Target, TnpV protein from Nocardia (the sequence may be one domain of it): MNEMTIYVEKVRSYWRTYLPQATAQLSDPEAHFRDLAGQISERVDQIAAKLSANQPTLPDDYLARVGTLNTMRLQAEETALDELLFSTPPEPEADEDPEPSSRERDLLTMQQEEAAVERRLEMEPGSPEAIEWDRRWPHLVEEVTWMLGDHDDLTTSQKRAQLAEIMLRQDAARAALQQ
Starting binder, a 72-residue minibinder: MSEKERIKKIVKENKEAIEESFEKLDKAKTKKELLRLIYSIKYAVAIIRDLGYEVNIEPDESKVFLKEVEKQ

Co-folded model of the target and the binder:
Amino acid sequence: MNEMTIYVEKVRSYWRTYLPQATAQLSDPEAHFRDLAGQISERVDQIAAKLSANQPTLPDDYLARVGTLNTMRLQAEETALDELLFSTPPEPEADEDPEPSSRERDLLTMQQEEAAVERRLEMEPGSPEAIEWDRRWPHLVEEVTWMLGDHDDLTTSQKRAQLAEIMLRQDAARAALQQ
Amino acid sequence: MSEKERIKKIVKENKEAIEESFEKLDKAKTKKELLRLIYSIKYAVAIIRDLGYEVNIEPDESKVFLKEVEKQ
């Protein structure tokens, strides 16, 4: 799934879930979702370019340089989505169910977690930064540990099963926190 | 196309995206590619759940099961 498809799906999901009356009043909802996703994509490019231009030097190491640029892009995505999508408050009372606010938080949390994991993958093992990260994001440590591990001895089925089990445990932990 | 049919189409597309991402796990050559696959799965699951479905991914063979959730 490419980035533009993801933006369209995020816009559609948010509008249909949290802005159902506004969505119903649109003459062409899918055209609106595509247009807003395009605005988000343009804004991401603008913010990423500004972040890159404000970086006085990039690391000489290729992998460190790629990591720095990707972190800037993830920050730009979070900012653009906050500005253009999540800043619009959910519609009141007729659809005011605890679940619309909870679903908005889940999406924002997932974006924050993706950025946090990407930063963690760039950290030196055992560094003070990595130790602090593990303390702050304990529910993501198993995922990071798995991603950093050596998968050469795993079959395709084993990789899929291990990842699916990690996700299942994360779902259970997340559901327990939201009770 | 009705809204109900549109929702079912979006759900089907995201289910297929989950399955495709699991198939691509062997082709991921960098940690960054692996990260994108993992989070593509998570975002697709979130989209399906926002549209009113339970999503269950069975660890064995990574099968995706959907169930339309009725409001009680």

Everything here is computed: the structures are models, and the binding outcomes are estimates from predicted interface scores that nobody has measured. Whether any of these designs binds in reality is unknown.

The site is mostly helical on the target side. In the starting model, two binder helices do most of the work. On helix 1, F22 and L25 sit against the target's R160 and L163, while D26 pairs with K159 and hydrogen-bonds to T156. On helix 2, L34, L35 and I38 cover a greasy patch around the target's W146, M147, L163 and M167. Binder K32 and K42 face target acids (E118 and E122 for K32, E143 for K42), and Y39 hydrogen-bonds to E143. Further along, Y43 reaches the target's K10, M110, Q111 and E114, A46 rests on M110, and R49 and D50 pair with D171 and R103. After the helices, P59 and S62 touch the target around A164, E165 and R160.

Each step makes its substitutions on the reference, meaning the best design so far. If the prediction improves, the result becomes the new reference; otherwise the reference stays. Try guessing each outcome from the first paragraph of a step before reading on.

## Step 1: F22L

F22 is on helix 1 of the binder. Its side chain lies against the target's R160 and L163, and its backbone hydrogen-bonds to R160. The substitution swaps an aromatic ring for a smaller, still greasy side chain.

Predicted binding is essentially unchanged, so the starting design remains the reference. L22 keeps the backbone hydrogen bond and the contact with R160 but loses L163. The modelled pose also shifts, and binder residues 57, 59 and 60 pick up new contacts while P59 and S62 lose some. Leucine probably passes because it is still hydrophobic.

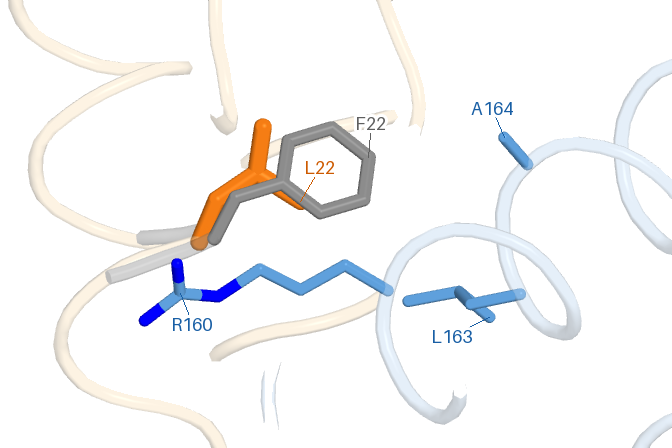
F22L in close-up, with the old side chain in gray, the new one in orange and the target's R160, L163 and A164 in blue. Dashes in these pictures mark polar contacts in a single prediction; the description keeps to bonds found in a majority of the models.

## Step 2: S62P

S62 sits on the binder's second strand. Its side chain hydrogen-bonds to the backbone of the target's R160 and packs against that residue. Proline brings a compact, nonpolar ring with no hydroxyl.

By the score, this variant is neither superior nor inferior to the reference, which stays as it is. P62 still packs on R160, but the hydrogen bond is gone, as expected for a side chain with no polar group. Binder L25 gains a contact with the target's K159. The lost hydrogen bond seems to carry little weight in the prediction.

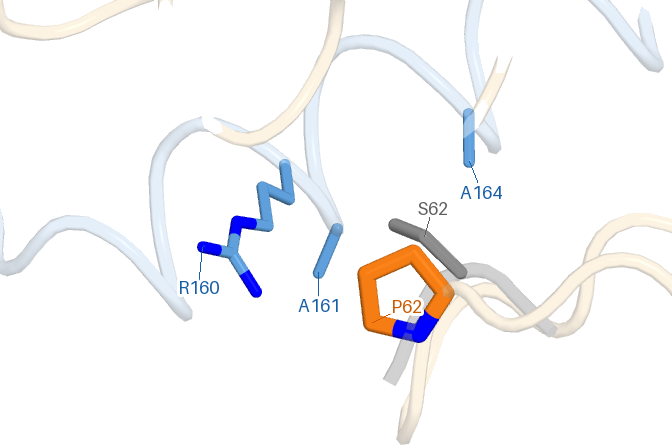
S62P in close-up, with the target's R160, A161 and A164.

## Step 3: K32R

K32, on helix 2, forms salt bridges with the target's E118 and E122 and also packs on N70. Arginine keeps the positive charge on a longer, bulkier side chain.

Predicted binding holds level, and the reference does not change. R32 keeps the salt bridge with E118 but loses both E122 and N70. Retaining the charge beside an acidic residue is a likely reason the substitution is tolerated.

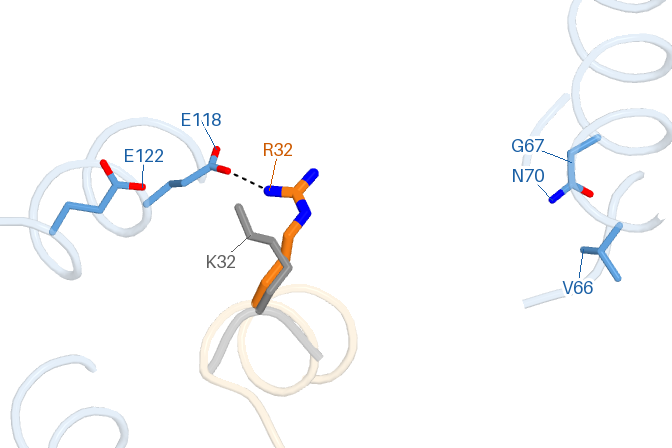
K32R in close-up, with the target's V66, G67, N70, E118 and E122.

## Step 4: R6W

R6 is near the start of helix 1 and has only a glancing contact with the target's E30. The substitution trades a charged side chain for a large aromatic one.

The substitution is expected neither to help nor to hurt, so R6 stays in the reference. W6 finds no lasting contact on the target. With so little touching before or after, a flat result is unsurprising: a big side chain adds nothing if it has no surface to meet.

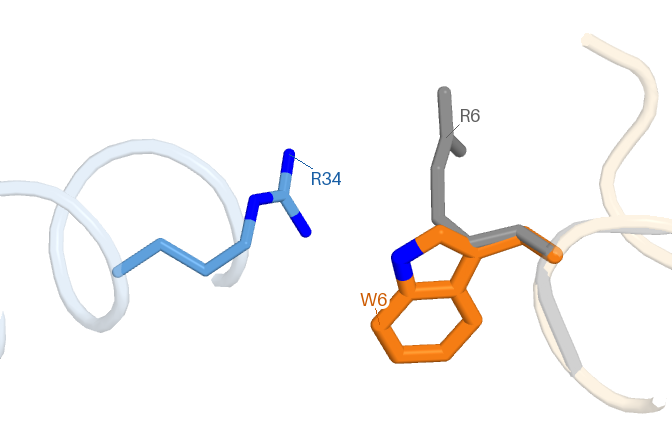
R6W in close-up, with the old binder laid onto the new pose and the target's R34 drawn.

## Step 5: E23M, D50L and S62Q

Three substitutions arrive together. E23, on helix 1, lightly touches the target's R160. D50, near the end of helix 2, forms a salt bridge with R103. S62 hydrogen-bonds to the backbone of R160 and packs on it.

The combination leaves predicted binding where it was, and none of the three is carried forward. M23 now grazes T156, L50 packs on R103 and E104 in place of the salt bridge, and Q62 hydrogen-bonds to S157. Binder Y43 also gains packing on E114. Losses and gains may offset each other, but the set cannot show what any one substitution does alone.

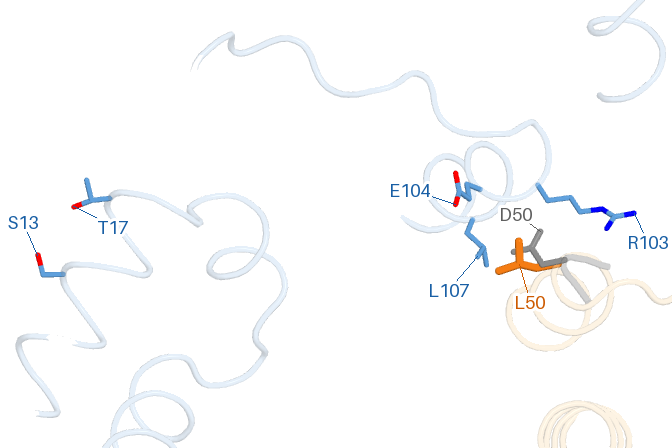
D50L in close-up, with the target's S13, T17, R103, E104 and L107.

## Step 6: N14A

N14 lies on helix 1 and only brushes the target's E9. Alanine removes the polar group and most of the side chain.

Predicted binding is unchanged, and N14 remains in the reference. A14 has no steady contact with the target, and the pose shifts somewhat. The old contact was so slight that there was little to lose.

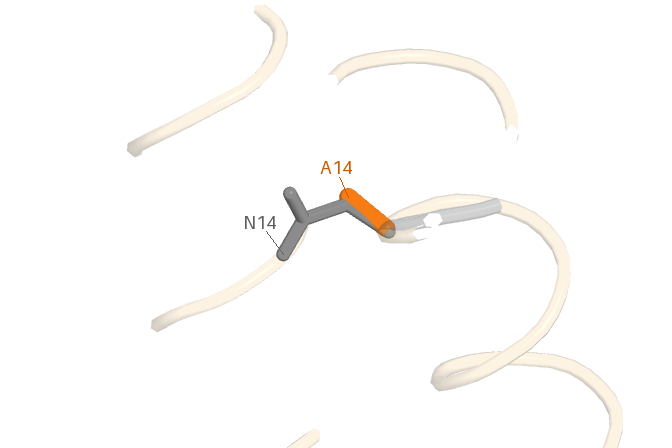
N14A in close-up, with the old binder laid onto the new pose and no target residue close enough to be drawn.

## Step 7: A46I

A46 is on helix 2, facing the target, where its small side chain packs on M110. Isoleucine is much larger and equally nonpolar.

This variant is superior by the score, and I46 becomes part of the new reference. I46 packs on the target's D106, L107 and M110, where alanine reached only M110. The pose shifts too: P59 gains a contact with A161, and S62 loses its hydrogen bond to the backbone of R160. The likely reason for the gain is the larger greasy surface set against L107 and M110.

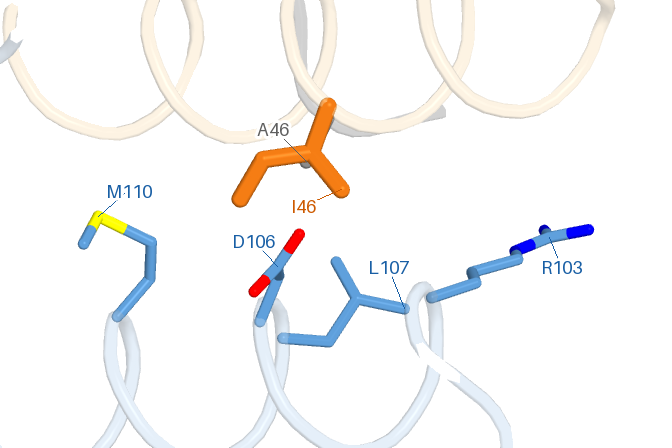
A46I in close-up, with the target's R103, D106, L107 and M110.

## Step 8: E3K, S21N and D50H

This step again combines three substitutions, now on the reference carrying I46. E3 and S21, both on helix 1, have no steady contact with the target. D50 packs on R103 and forms a salt bridge with it.

Predicted binding is improved, and all three substitutions enter the reference. K3 lightly touches the target's E93 and D95, while N21 still touches nothing steadily. H50 gives up the salt bridge but hydrogen-bonds to Y18 and D106 and packs on R103 and D106. Elsewhere, Y43 gains K10 and L51 gains T17, whereas I46 loses L107 and K32 comes near the like-charged R73. H50 shows the largest change in contacts, and its polar ring can both hydrogen-bond and pack, so it is a plausible contributor. Because the three came together, the credit remains unassigned.

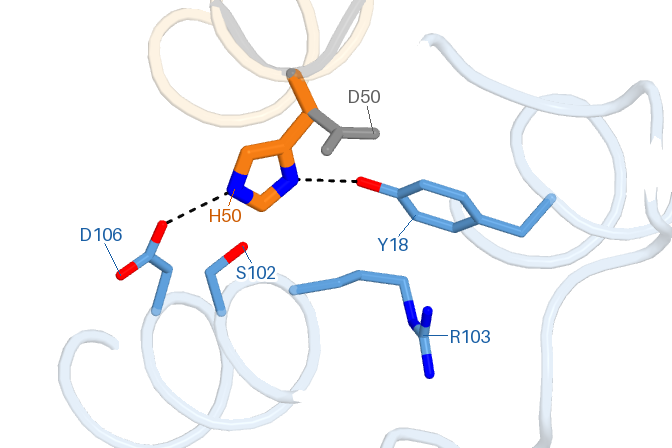
D50H in close-up, with the old binder laid onto the new pose and the target's Y18, S102, R103 and D106 drawn.

## Step 9: E33D

E33 is on helix 2 but has no steady contact with the target. Aspartate keeps the negative charge on a shorter side chain.

The score barely distinguishes this variant from the reference, which keeps E33. D33 merely grazes the target's M1. The same charge at a position with almost no contact gives the prediction little to respond to.

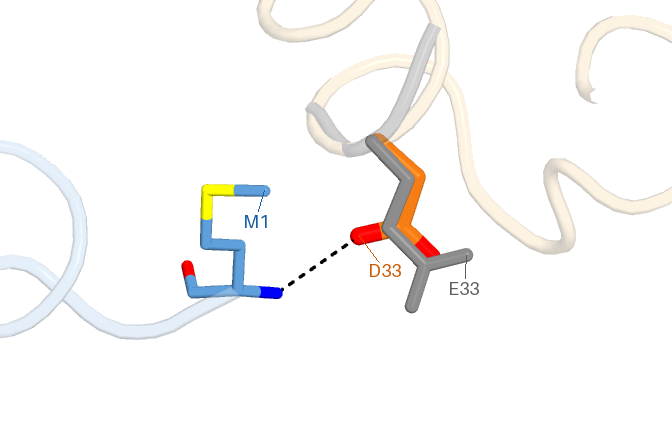
E33D in close-up, with the target's M1.

## Step 10: R49K

R49, toward the end of helix 2, forms a salt bridge with the target's D171. Lysine is also positively charged.

Predicted binding stays the same, and R49 is kept. K49 forms the same salt bridge with D171. The shared positive charge is probably what makes the two interchangeable here.

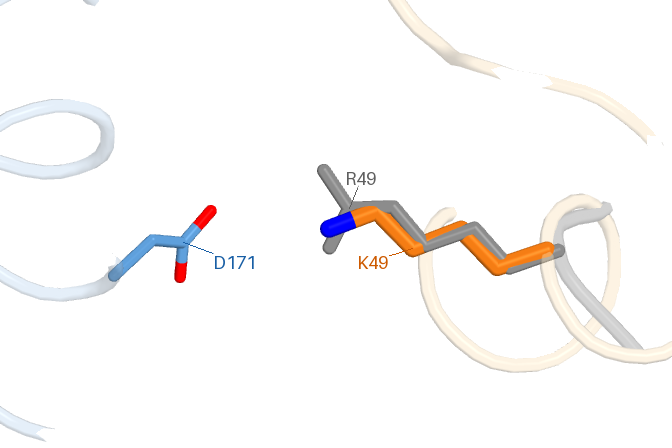
R49K in close-up, with the target's D171.

## Step 11: R6I, Y43V and I46W

Three substitutions are made at once. In the current reference, R6 packs on the target's P20. Y43 hydrogen-bonds to K10 and Q111, including the backbone of Q111, and packs on K10, L107 and M110. I46 packs on D106 and M110.

Predicted binding is greatly reduced, and the reference stands. I6 has no steady contact, and V43 only grazes M110. W46 actually touches more than isoleucine did, packing on R103, D106, L107 and M110. The pose shifts, and K31 and Y39 lose packing on M147 and M110 respectively. Losing the tyrosine's hydrogen bonds and ring is a likely part of the damage, since valine cannot replace either. Still, no single substitution can be blamed from this set.

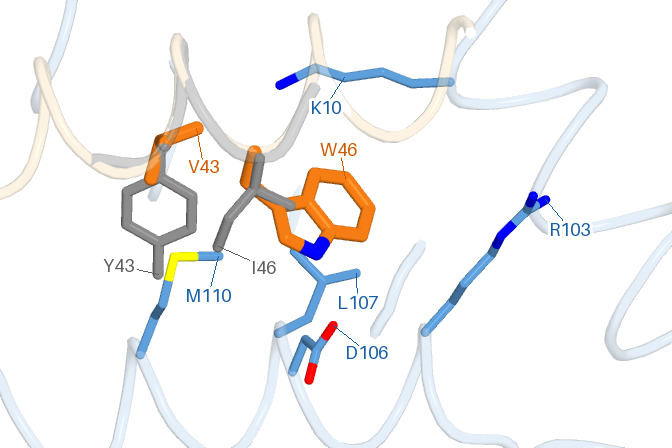
Y43V and I46W in close-up, with the old binder laid onto the new pose and the target's K10, R103, D106, L107 and M110 drawn.

## Step 12: L51M

L51 sits at the end of helix 2 and packs on the target's T17. Methionine is similar in size, nonpolar and more flexible.

The substitution is expected to make no real difference, so L51 stays. M51 spreads light contacts over T17, Y18, A94 and E96, while binder I47 loses its packing on T17. Swapping one greasy side chain for another of similar size is a mild change, which fits the result.

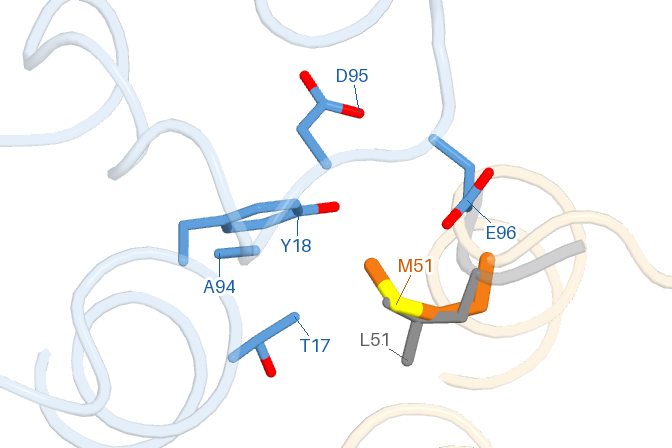
L51M in close-up, with the target's T17, Y18, A94, D95 and E96.

## Step 13: S62E

S62 now only packs on the target's R160. Glutamate adds length and a negative charge.

By the score, the two designs are on a par, and S62 is retained. E62 hydrogen-bonds to S157, and its backbone hydrogen-bonds to R160; P59 also gains a contact with A161. These additions look favorable, yet the prediction does not reward them, and the contacts do not explain why.

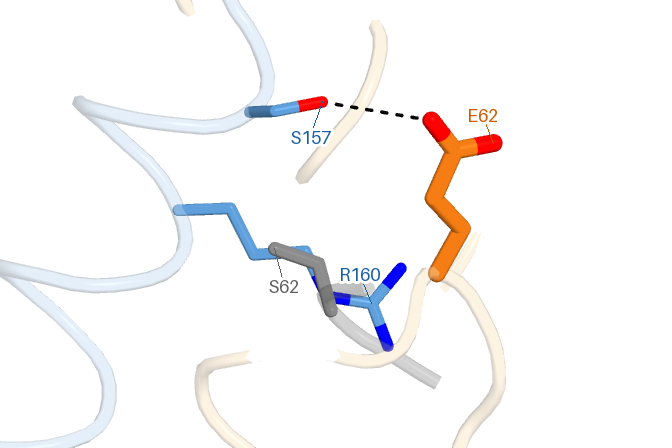
S62E in close-up, with the old binder laid onto the new pose and the target's S157 and R160 drawn.

## Step 14: D60H

D60 is in the loop before the second strand and only skims the target's S157. Histidine replaces the acid with a polar ring.

Predicted binding does not move, and the reference keeps D60. H60 makes an equally faint contact, now with R160. One marginal contact replaces another, so a flat result makes sense.

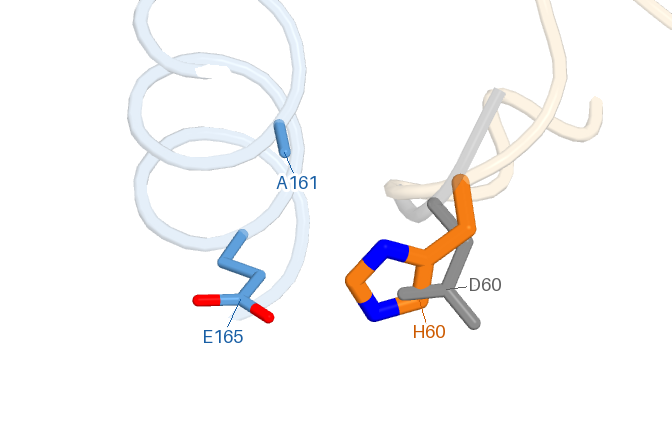
D60H in close-up, with the target's A161 and E165.

## Step 15: K31L, L35H and Y39R

All three positions are on helix 2. K31 hydrogen-bonds to the backbone of the target's M147 and packs on it. L35 packs on E114, V117, E118 and M147. Y39 packs on M110, E113, E114 and E143 and hydrogen-bonds to E143.

The triple substitution leaves predicted binding about where it was, and none of it is adopted. L31 packs on M147 and L148 without the hydrogen bond. H35 keeps all four of leucine's contacts. R39 forms salt bridges with the target's E3 and E114, a good match of charge, but loses E143. K32 also loses its salt bridge with E118. Gains and losses may balance, though the individual effects cannot be separated.

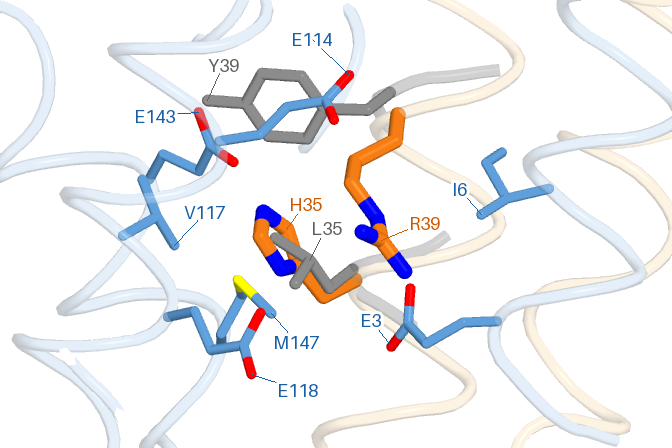
L35H and Y39R in close-up, with the target's E3, I6, E114, V117, E118, E143 and M147.

## Where the design ends up

The overall best is the reference from step 8, which carries E3K, S21N, A46I and D50H. It is predicted to bind better than the starting design, and its modelled interface is confident.

Final binder: MSKKERIKKIVKENKEAIEENFEKLDKAKTKKELLRLIYSIKYAVIIIRHLGYEVNIEPDESKVFLKEVEKQ

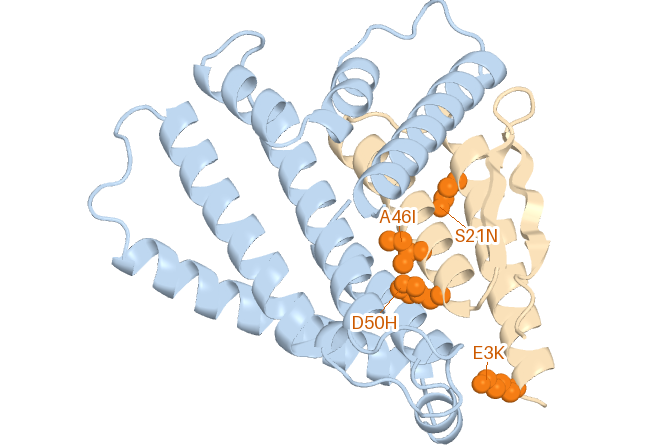
The whole final complex, with the target in pale blue, the binder in pale orange and the side chains that differ from the start as orange spheres.

## What this target wants from a binder

The predictions favor a binder whose second helix carries most of the interface. Position 46 has the clearest lesson, because A46I was tested alone: a mid-sized greasy side chain beside the target's L107 and M110 is favored over a small one. Tryptophan there appears only within the set that fares far worse, so its own effect is unknown. Position 43 seems to suit tyrosine, which combines hydrogen bonds to K10 and Q111 with packing; its loss belongs to that same set, so this is a suspicion. Histidine at 50 is promising beside Y18, R103 and D106, but it was never separated from E3K and S21N.

Around the target's M147, L163 and M167, the final model uses greasy residues at 34, 35, 38 and 41. Positive side chains suit positions 32 and 49, facing E118 and D171, and either lysine or arginine serves. On helix 1, position 22 accepts phenylalanine or leucine against R160.

Position 62 tolerates every side chain tried, and changes at 14, 33 and 60, where contact is faint, do nothing noticeable. What to avoid is spending effort on such edges, assuming that more contacts must mean better predicted binding, and stripping several central contacts from helix 2 at once.